# Changes to a minibinder against a universal stress protein

A loop phenylalanine, lying beside an alanine-rich helical face, marks this site on a universal stress protein from a Poribacteria bacterium. The binder is a helical miniprotein of 63 residues. All structures and outcomes here are computed predictions, untested by experiment.

Target sequence: MIKIKLILLPTDFSECSSQALTYALSFARRYKTKLILLHVIDADEYIAYAEESTSELSPDSRAKIIQAMKEAASESFEQFLKGQNLEGIEIETEMLEGTPFVEIARYATELSVDMIVIGTHGQTAQINPFLGSTAEKVVRQAPCPVLSVKPGEHQFVRRE

Starting binder: SRVKYYYFLAELLVEKVGYSPEMALRIVDAMMRKSSKDLEELRREFEEVRRRFEEWLRRRRRQ

The two are predicted to dock like this:
Amino acid sequence: MIKIKLILLPTDFSECSSQALTYALSFARRYKTKLILLHVIDADEYIAYAEESTSELSPDSRAKIIQAMKEAASESFEQFLKGQNLEGIEIETEMLEGTPFVEIARYATELSVDMIVIGTHGQTAQINPFLGSTAEKVVRQAPCPVLSVKPGEHQFVRRE
Amino acid sequence: SRVKYYYFLAELLVEKVGYSPEMALRIVDAMMRKSSKDLEELRREFEEVRRRFEEWLRRRRRQ
Repeated sequence: MIKIKLILLPTDFSECSSQALTYALSFARRYKTKLILLHVIDADEYIAYAEESTSELSPDSRAKIIQAMKEAASESFEQFLKGQNLEGIEIETEMLEGTPFVEIARYATELSVDMIVIGTHGQTAQINPFLGSTAEKVVRQAPCPVLSVKPGEHQFVRRE
Repeated sequence: SRVKYYYFLAELLVEKVGYSPEMALRIVDAMMRKSSKDLEELRREFEEVRRRFEEWLRRRRRQ
């Protein structure tokens, strides 16, 4: 008997993570679980680049950039779920700051997540490298089973 | 898609943070490059972000 109460879906809002969403929704509906969508804001190098490249703002724009990234993620969650059948599913969204695989594993441990569903590209293609790299590290570090969803070739869950 | 995330971010970098449009696109470009190793997909996605952002700028200027 499968006992799943909490599923975590880390997402960068890519097409690959949209395919993973299809699986996460199916499992959540099938087993009547809570589903948490997680986006991790990894801004350190990008913020440093922005601060180095601009003379238009005060020197300390880190907090402003992080807040803009959070607002963009909120809009993206709404668009990510638009058109999905969410009937009967308890869904929450969450944002964390830090290194994606580190924060995903930590959050899954803290909440006793039963399964992580994450999008990835096929290792041999290297076409979508950031999801591949994060997914690979999540598989190694996760405190629970990980379902990694590859785009394109074989799908056993269809969008309803 | 992450395209929607990044063009929302570019708009907010201008409206809320106060960057110039050119700087907002540079920041978004840098962020997208960090998160991608597929240069062709990156180029296609960033071109779409740029197109949507420039359309937003045109509408904003007309108002």

Each mutant is made from the reference, meaning the best design so far, and is compared with it.

1. Arg26Lys + Met31Lys alters the binder's second helix, where Met31 rests against target Tyr46 and Arg26 has no steady partner. The pair is expected to weaken the complex. The mutant cannot be placed reliably on the target, perhaps because a charge replaces a hydrophobic contact, though the two changes are not separated.

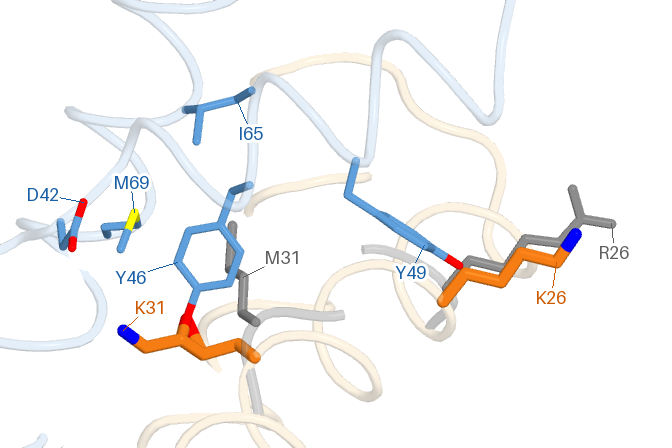
Met31Lys + Arg26Lys, with old side chains gray, new ones orange, and target Asp42, Tyr46, Tyr49, Ile65 and Met69 blue. The close-ups each come from a single predicted structure, whose polar contacts are dashed; a bond that most other predictions lack is treated as absent in the text.

2. Arg26Tyr changes only the unpartnered arginine. The complex is predicted to form about as readily, so the reference stays. The binding geometry is uncertain, but the arginine seems dispensable at this stage.

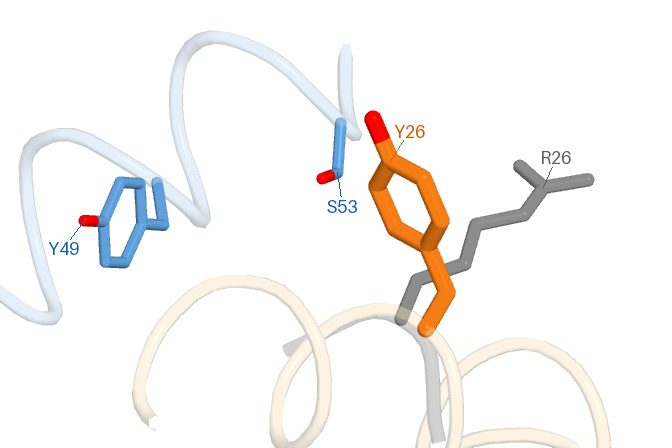
Arg26Tyr with target Tyr49 and Ser53.

3. Leu13His replaces a first-helix leucine that grazes target Ile65 and Ala68. In this mutant, modelled recognition of the target is poorer. No dependable placement emerges; a polar ring probably suits these aliphatic neighbours badly.

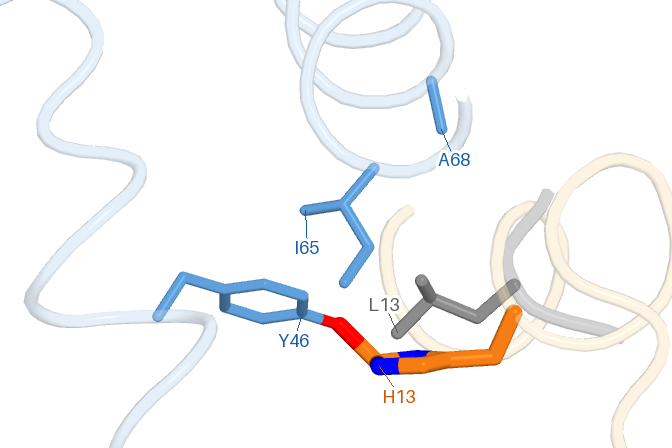
Leu13His with target Tyr46, Ile65 and Ala68.

4. Met31Gln changes just the methionine lying against target Tyr46. Relative to the reference, it makes the predicted interaction weaker, and the docking is uncertain. Since a neutral amide also fares badly here, the position likely needs hydrophobic character.

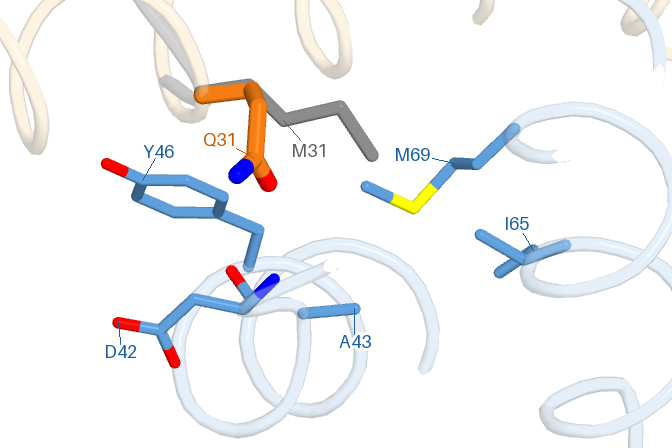
Met31Gln laid onto the earlier design's pose, with target Asp42, Ala43, Tyr46, Ile65 and Met69.

5. Arg2Ser + Asp38Glu alters two light contacts: Arg2 brushes target Asp12, Phe13 and Ser14, while Asp38, in a binder loop, brushes target Gln126 and Ile127. This sequence is predicted to bind more loosely. It has no reliable orientation, so contacts cannot tell us which change is responsible.

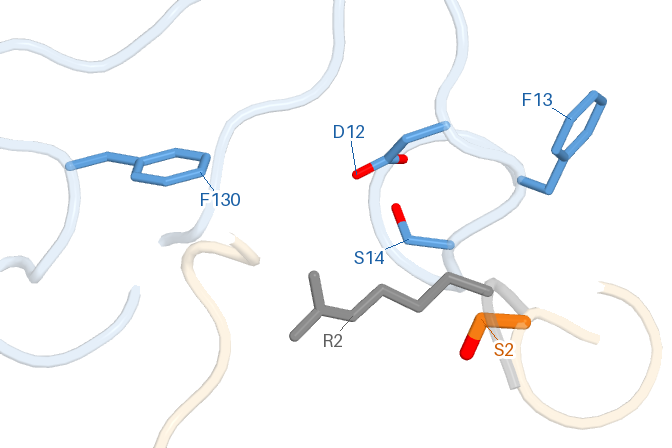
Arg2Ser with target Asp12, Phe13, Ser14 and Phe130.

6. Leu13Phe + Arg33Gln replaces the leucine near target Ile65 and Ala68, along with a second-helix arginine lacking a steady contact. Together they are expected to weaken the complex. Placement is again doubtful; the rigid ring may fit poorly, but Arg33Gln could contribute.

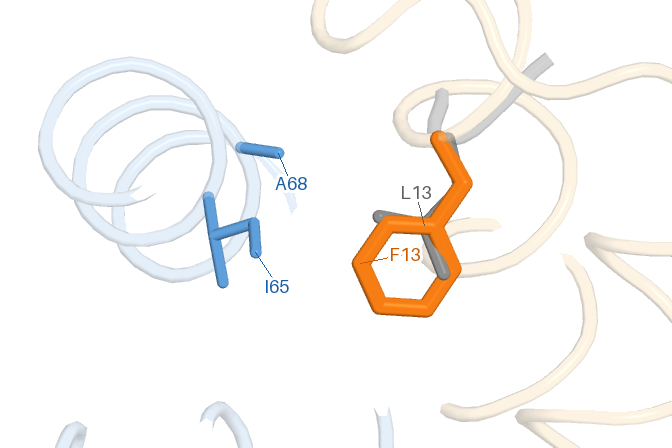
Leu13Phe with target Ile65 and Ala68.

7. Tyr19Leu changes the loop between the binder's first two helices, where the tyrosine leans on target Leu57 and Ile65. The complex is predicted to form far more readily, and this mutant becomes the reference. Leu19 only skims Leu57, but the binder shifts: its Met23 gains target Ala50, its Ala30 gains target Tyr46, and its Lys34 forms a salt bridge with target Asp42. Removing the bulky ring plausibly lets the second helix seat better.

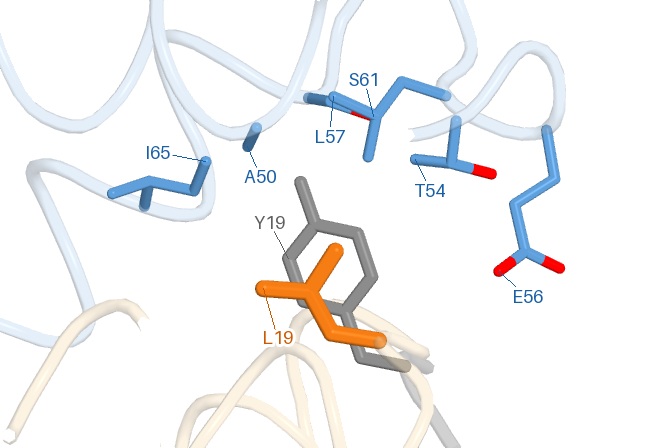
Tyr19Leu with target Ala50, Thr54, Glu56, Leu57, Ser61 and Ile65.

8. Tyr5Ile removes a first-helix ring nestled among target Phe13, Ala72, Ala73 and Ser76. Predicted recognition is poorer. Isoleucine meets target Ala72, Glu75, Ser76 and Gln79, losing Phe13 and Ala73, and the binder shifts and gives up the Asp42 salt bridge. The ring's reach toward Phe13 probably anchors this end.

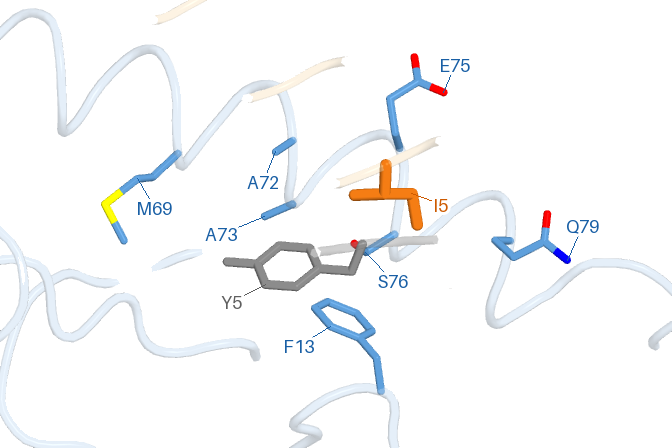
Tyr5Ile with target Phe13, Ala72, Ala73, Glu75, Ser76 and Gln79.

9. Ser20Thr adds a methyl group to a loop residue just within reach of target Glu56. The computed interaction is neither appreciably stronger nor weaker, and the change is dropped. Threonine has no steady contact, suggesting a peripheral position.

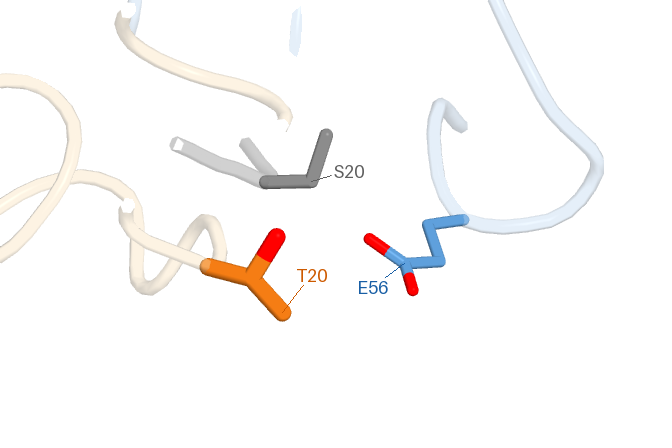
Ser20Thr with target Glu56.

10. Leu9Val shortens a first-helix side chain covering target Ala68, Met69 and Ala72. The sequence is predicted to bind more loosely. Valine keeps only Ala72, and the lost packing apparently outweighs gains elsewhere, including a hydrogen bond from binder Tyr5 to target His39.

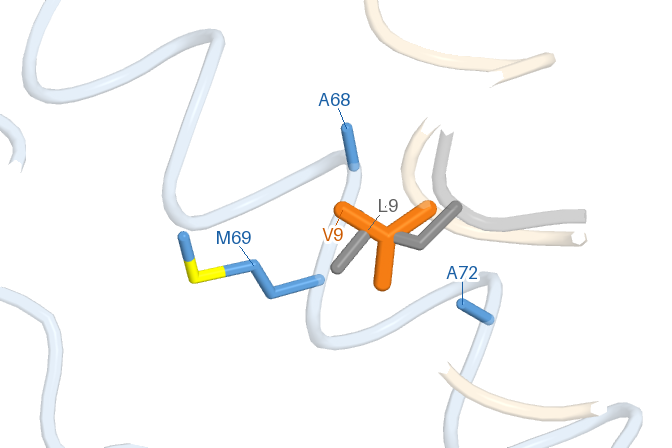
Leu9Val with target Ala68, Met69 and Ala72.

11. Asp38Ser removes a loop carboxylate that now grazes target Ala125. It is expected to leave the complex essentially unchanged and is not kept. Serine finds no steady partner, while binder Lys34 trades its salt bridge to target Asp42 for packing against Tyr46, perhaps an even exchange.

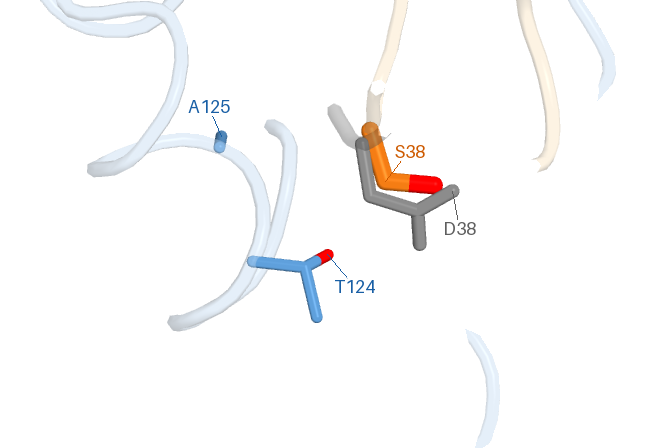
Asp38Ser with target Thr124 and Ala125.

12. Arg26Leu + Lys37Phe replaces an arginine now hydrogen-bonded to and lying along target Tyr49, and a loop lysine resting on target His121. The modelled complex forms about as readily, so neither is kept. Phe37 contacts target His121 and Ser133, whereas Leu26 scarcely reaches Tyr49; gain and loss may cancel.

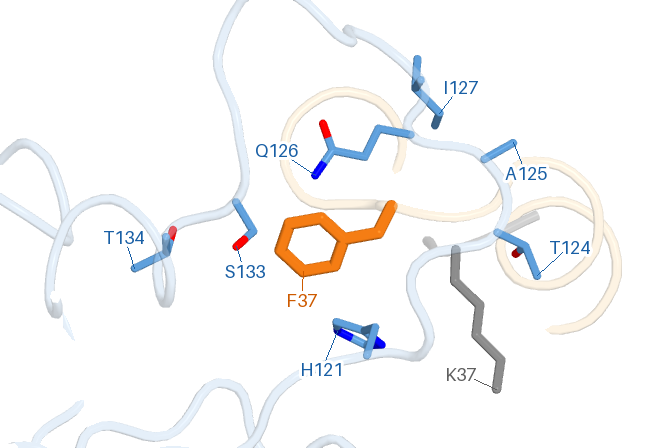
Lys37Phe with target His121, Ala125, Gln126, Ser133 and Thr134.

13. Lys37Gly deletes the side chain resting on target His121. Predicted recognition is better, making this the new reference. Glycine lightly touches target His121, Ala125 and Gln126. The Asp42 salt bridge goes, but binder Arg2 gains one with target Asp12 and settles against Phe13 and Ser14. A less bulky, more flexible loop may permit this adjustment.

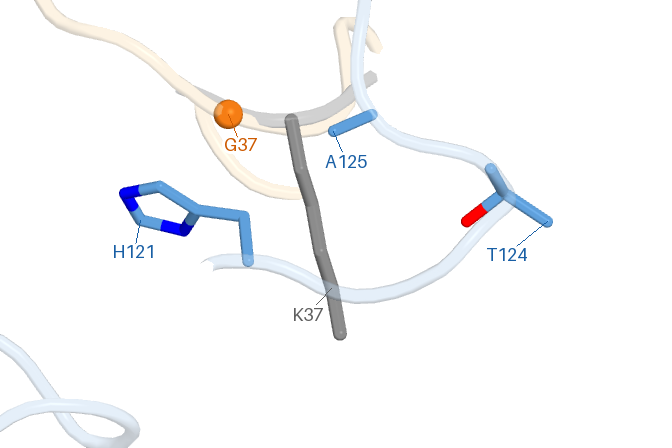
Lys37Gly with target His121, Thr124 and Ala125.

14. Lys4Gln neutralises a first-helix residue that hydrogen-bonds to target Gln79. It makes the predicted interaction stronger and is carried forward. Gln4 lies against Gln79, and binder Asp38 gains a hydrogen bond to the backbone of target Gln126. Other contacts disappear, including binder Arg2 against target Phe13, so the cause is unclear.

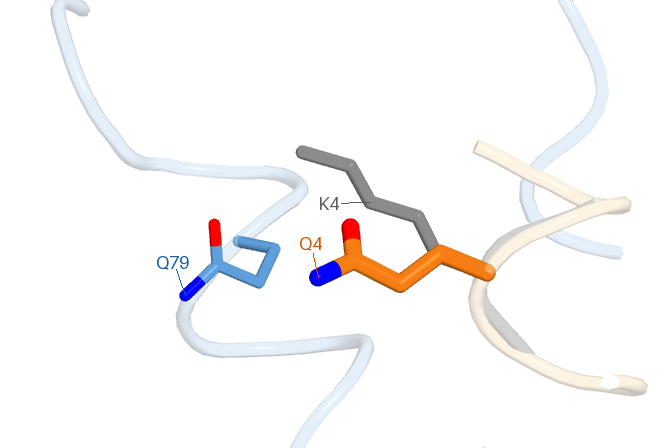
Lys4Gln with target Gln79.

15. Lys16Glu reverses the charge of a first-helix residue salt-bridged to target Glu71. This sequence is predicted to bind far more loosely. Glu16 merely grazes target Lys64, and the hydrogen bond from binder Asp38 is lost too. Attraction to Glu71 has most likely become repulsion.

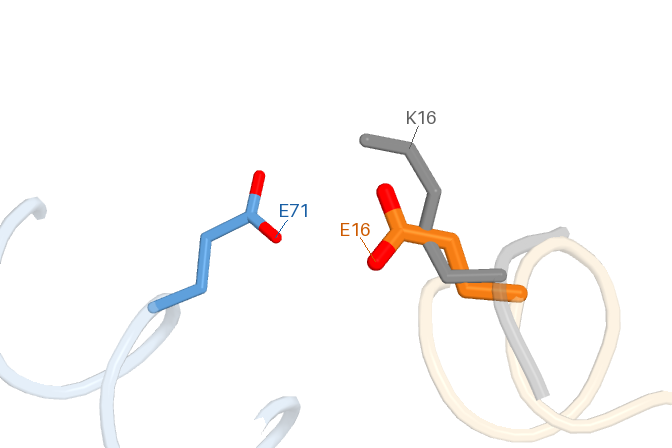
Lys16Glu with target Glu71.

16. Leu12Tyr enlarges a first-helix residue seated on target Ala68, Glu71 and Ala72. It is expected to weaken the complex. Tyrosine keeps those partners and hydrogen-bonds to target Glu75, yet binder Asp38 and Leu39 lose contacts with the target loop at Ala125 and Gln126. The larger ring may disturb the fit at a distance.

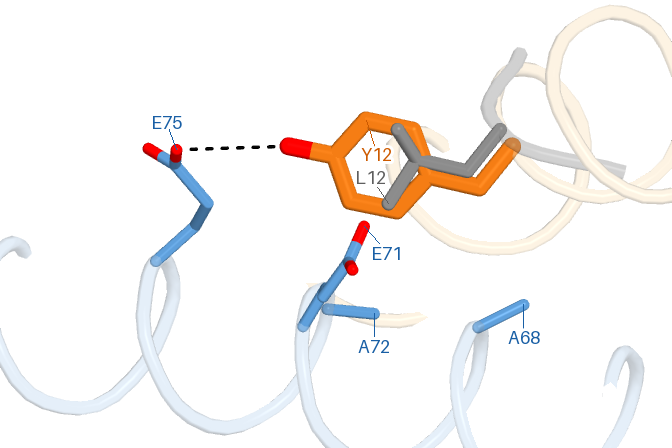
Leu12Tyr with target Ala68, Glu71, Ala72 and Glu75.

17. Leu13Met + Met23Glu changes the leucine now packed against target Ile65 and a second-helix methionine against target Ala50 and Thr54. The complex is predicted to form more readily, and both changes enter the reference. Met13 keeps Ile65 and Glu23 hardly meets Thr54, while binder Arg26 and Ile27 engage target Glu52 and binder Lys34 reaches target Asp44. Flexible methionine may fit where rings did not, but either change could be responsible.

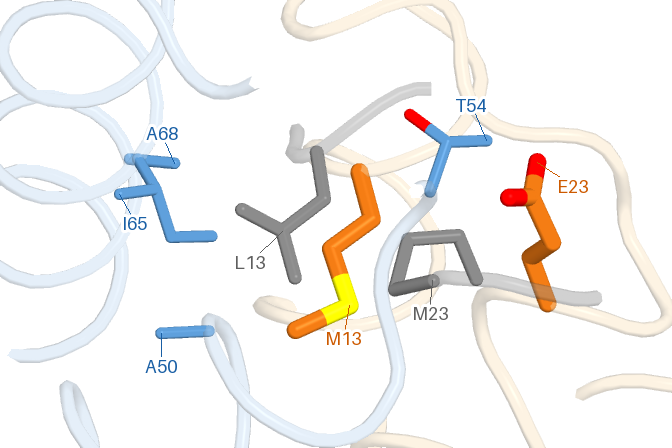
Met23Glu + Leu13Met with target Ala50, Thr54, Ile65 and Ala68.

18. Leu12His + Glu40Thr replaces the leucine on target Ala68, Glu71 and Ala72, and a third-helix glutamate with no steady contact. Modelled recognition is far poorer. His12 retains those neighbours and hydrogen-bonds to target Glu75, and Thr40 stays unengaged. Despite some gains elsewhere, contacts with target Asp44, Ala125 and Thr134 are lost. As with tyrosine, a polar ring seems a poor substitute for leucine, although Glu40Thr may share the blame.

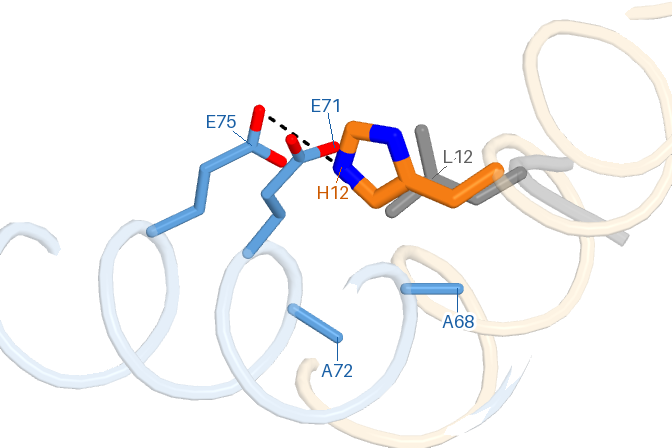
Leu12His with target Ala68, Glu71, Ala72 and Glu75.

The best design is mutant 17, carrying Lys4Gln + Leu13Met + Tyr19Leu + Met23Glu + Lys37Gly. It is predicted to bind far better than the start, with a confidently modelled interface.

Final binder: SRVQYYYFLAELMVEKVGLSPEEALRIVDAMMRKSSGDLEELRREFEEVRRRFEEWLRRRRRQ

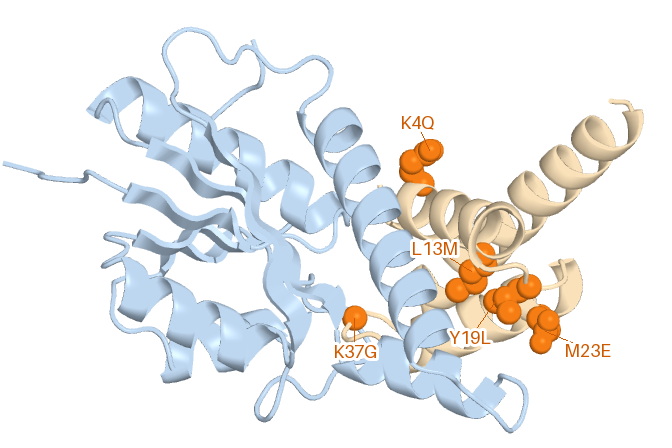
The final complex, with the target pale blue, the binder pale orange and side chains that differ from the start as orange spheres.

The predictions favor a hydrophobic first helix laid along the target's alanine-rich face. On the binder, that means an aromatic Tyr5 reaching target Phe13, Phe8 over target Ala72 and Glu75, leucines at 9 and 12 around target Ala68, and a flexible nonpolar residue at 13 against target Ile65. Positive charges flank this strip: binder Lys16 pairs with target Glu71, and binder Arg2, never changed alone, with target Asp12. On the second helix they favor hydrophobic Met31, which ends up against target Glu45 and Met69, while binder Arg26 and Lys34 pair with target Glu52 and Glu51.

In the binder's loops, the predictions favor less bulk, with leucine at 19 and glycine at 37. They argue against an acid at 16, polar residues at 31, shorter branched side chains at 5 and 9, and rings at 12 or 13, even when a ring at 12 adds a hydrogen bond.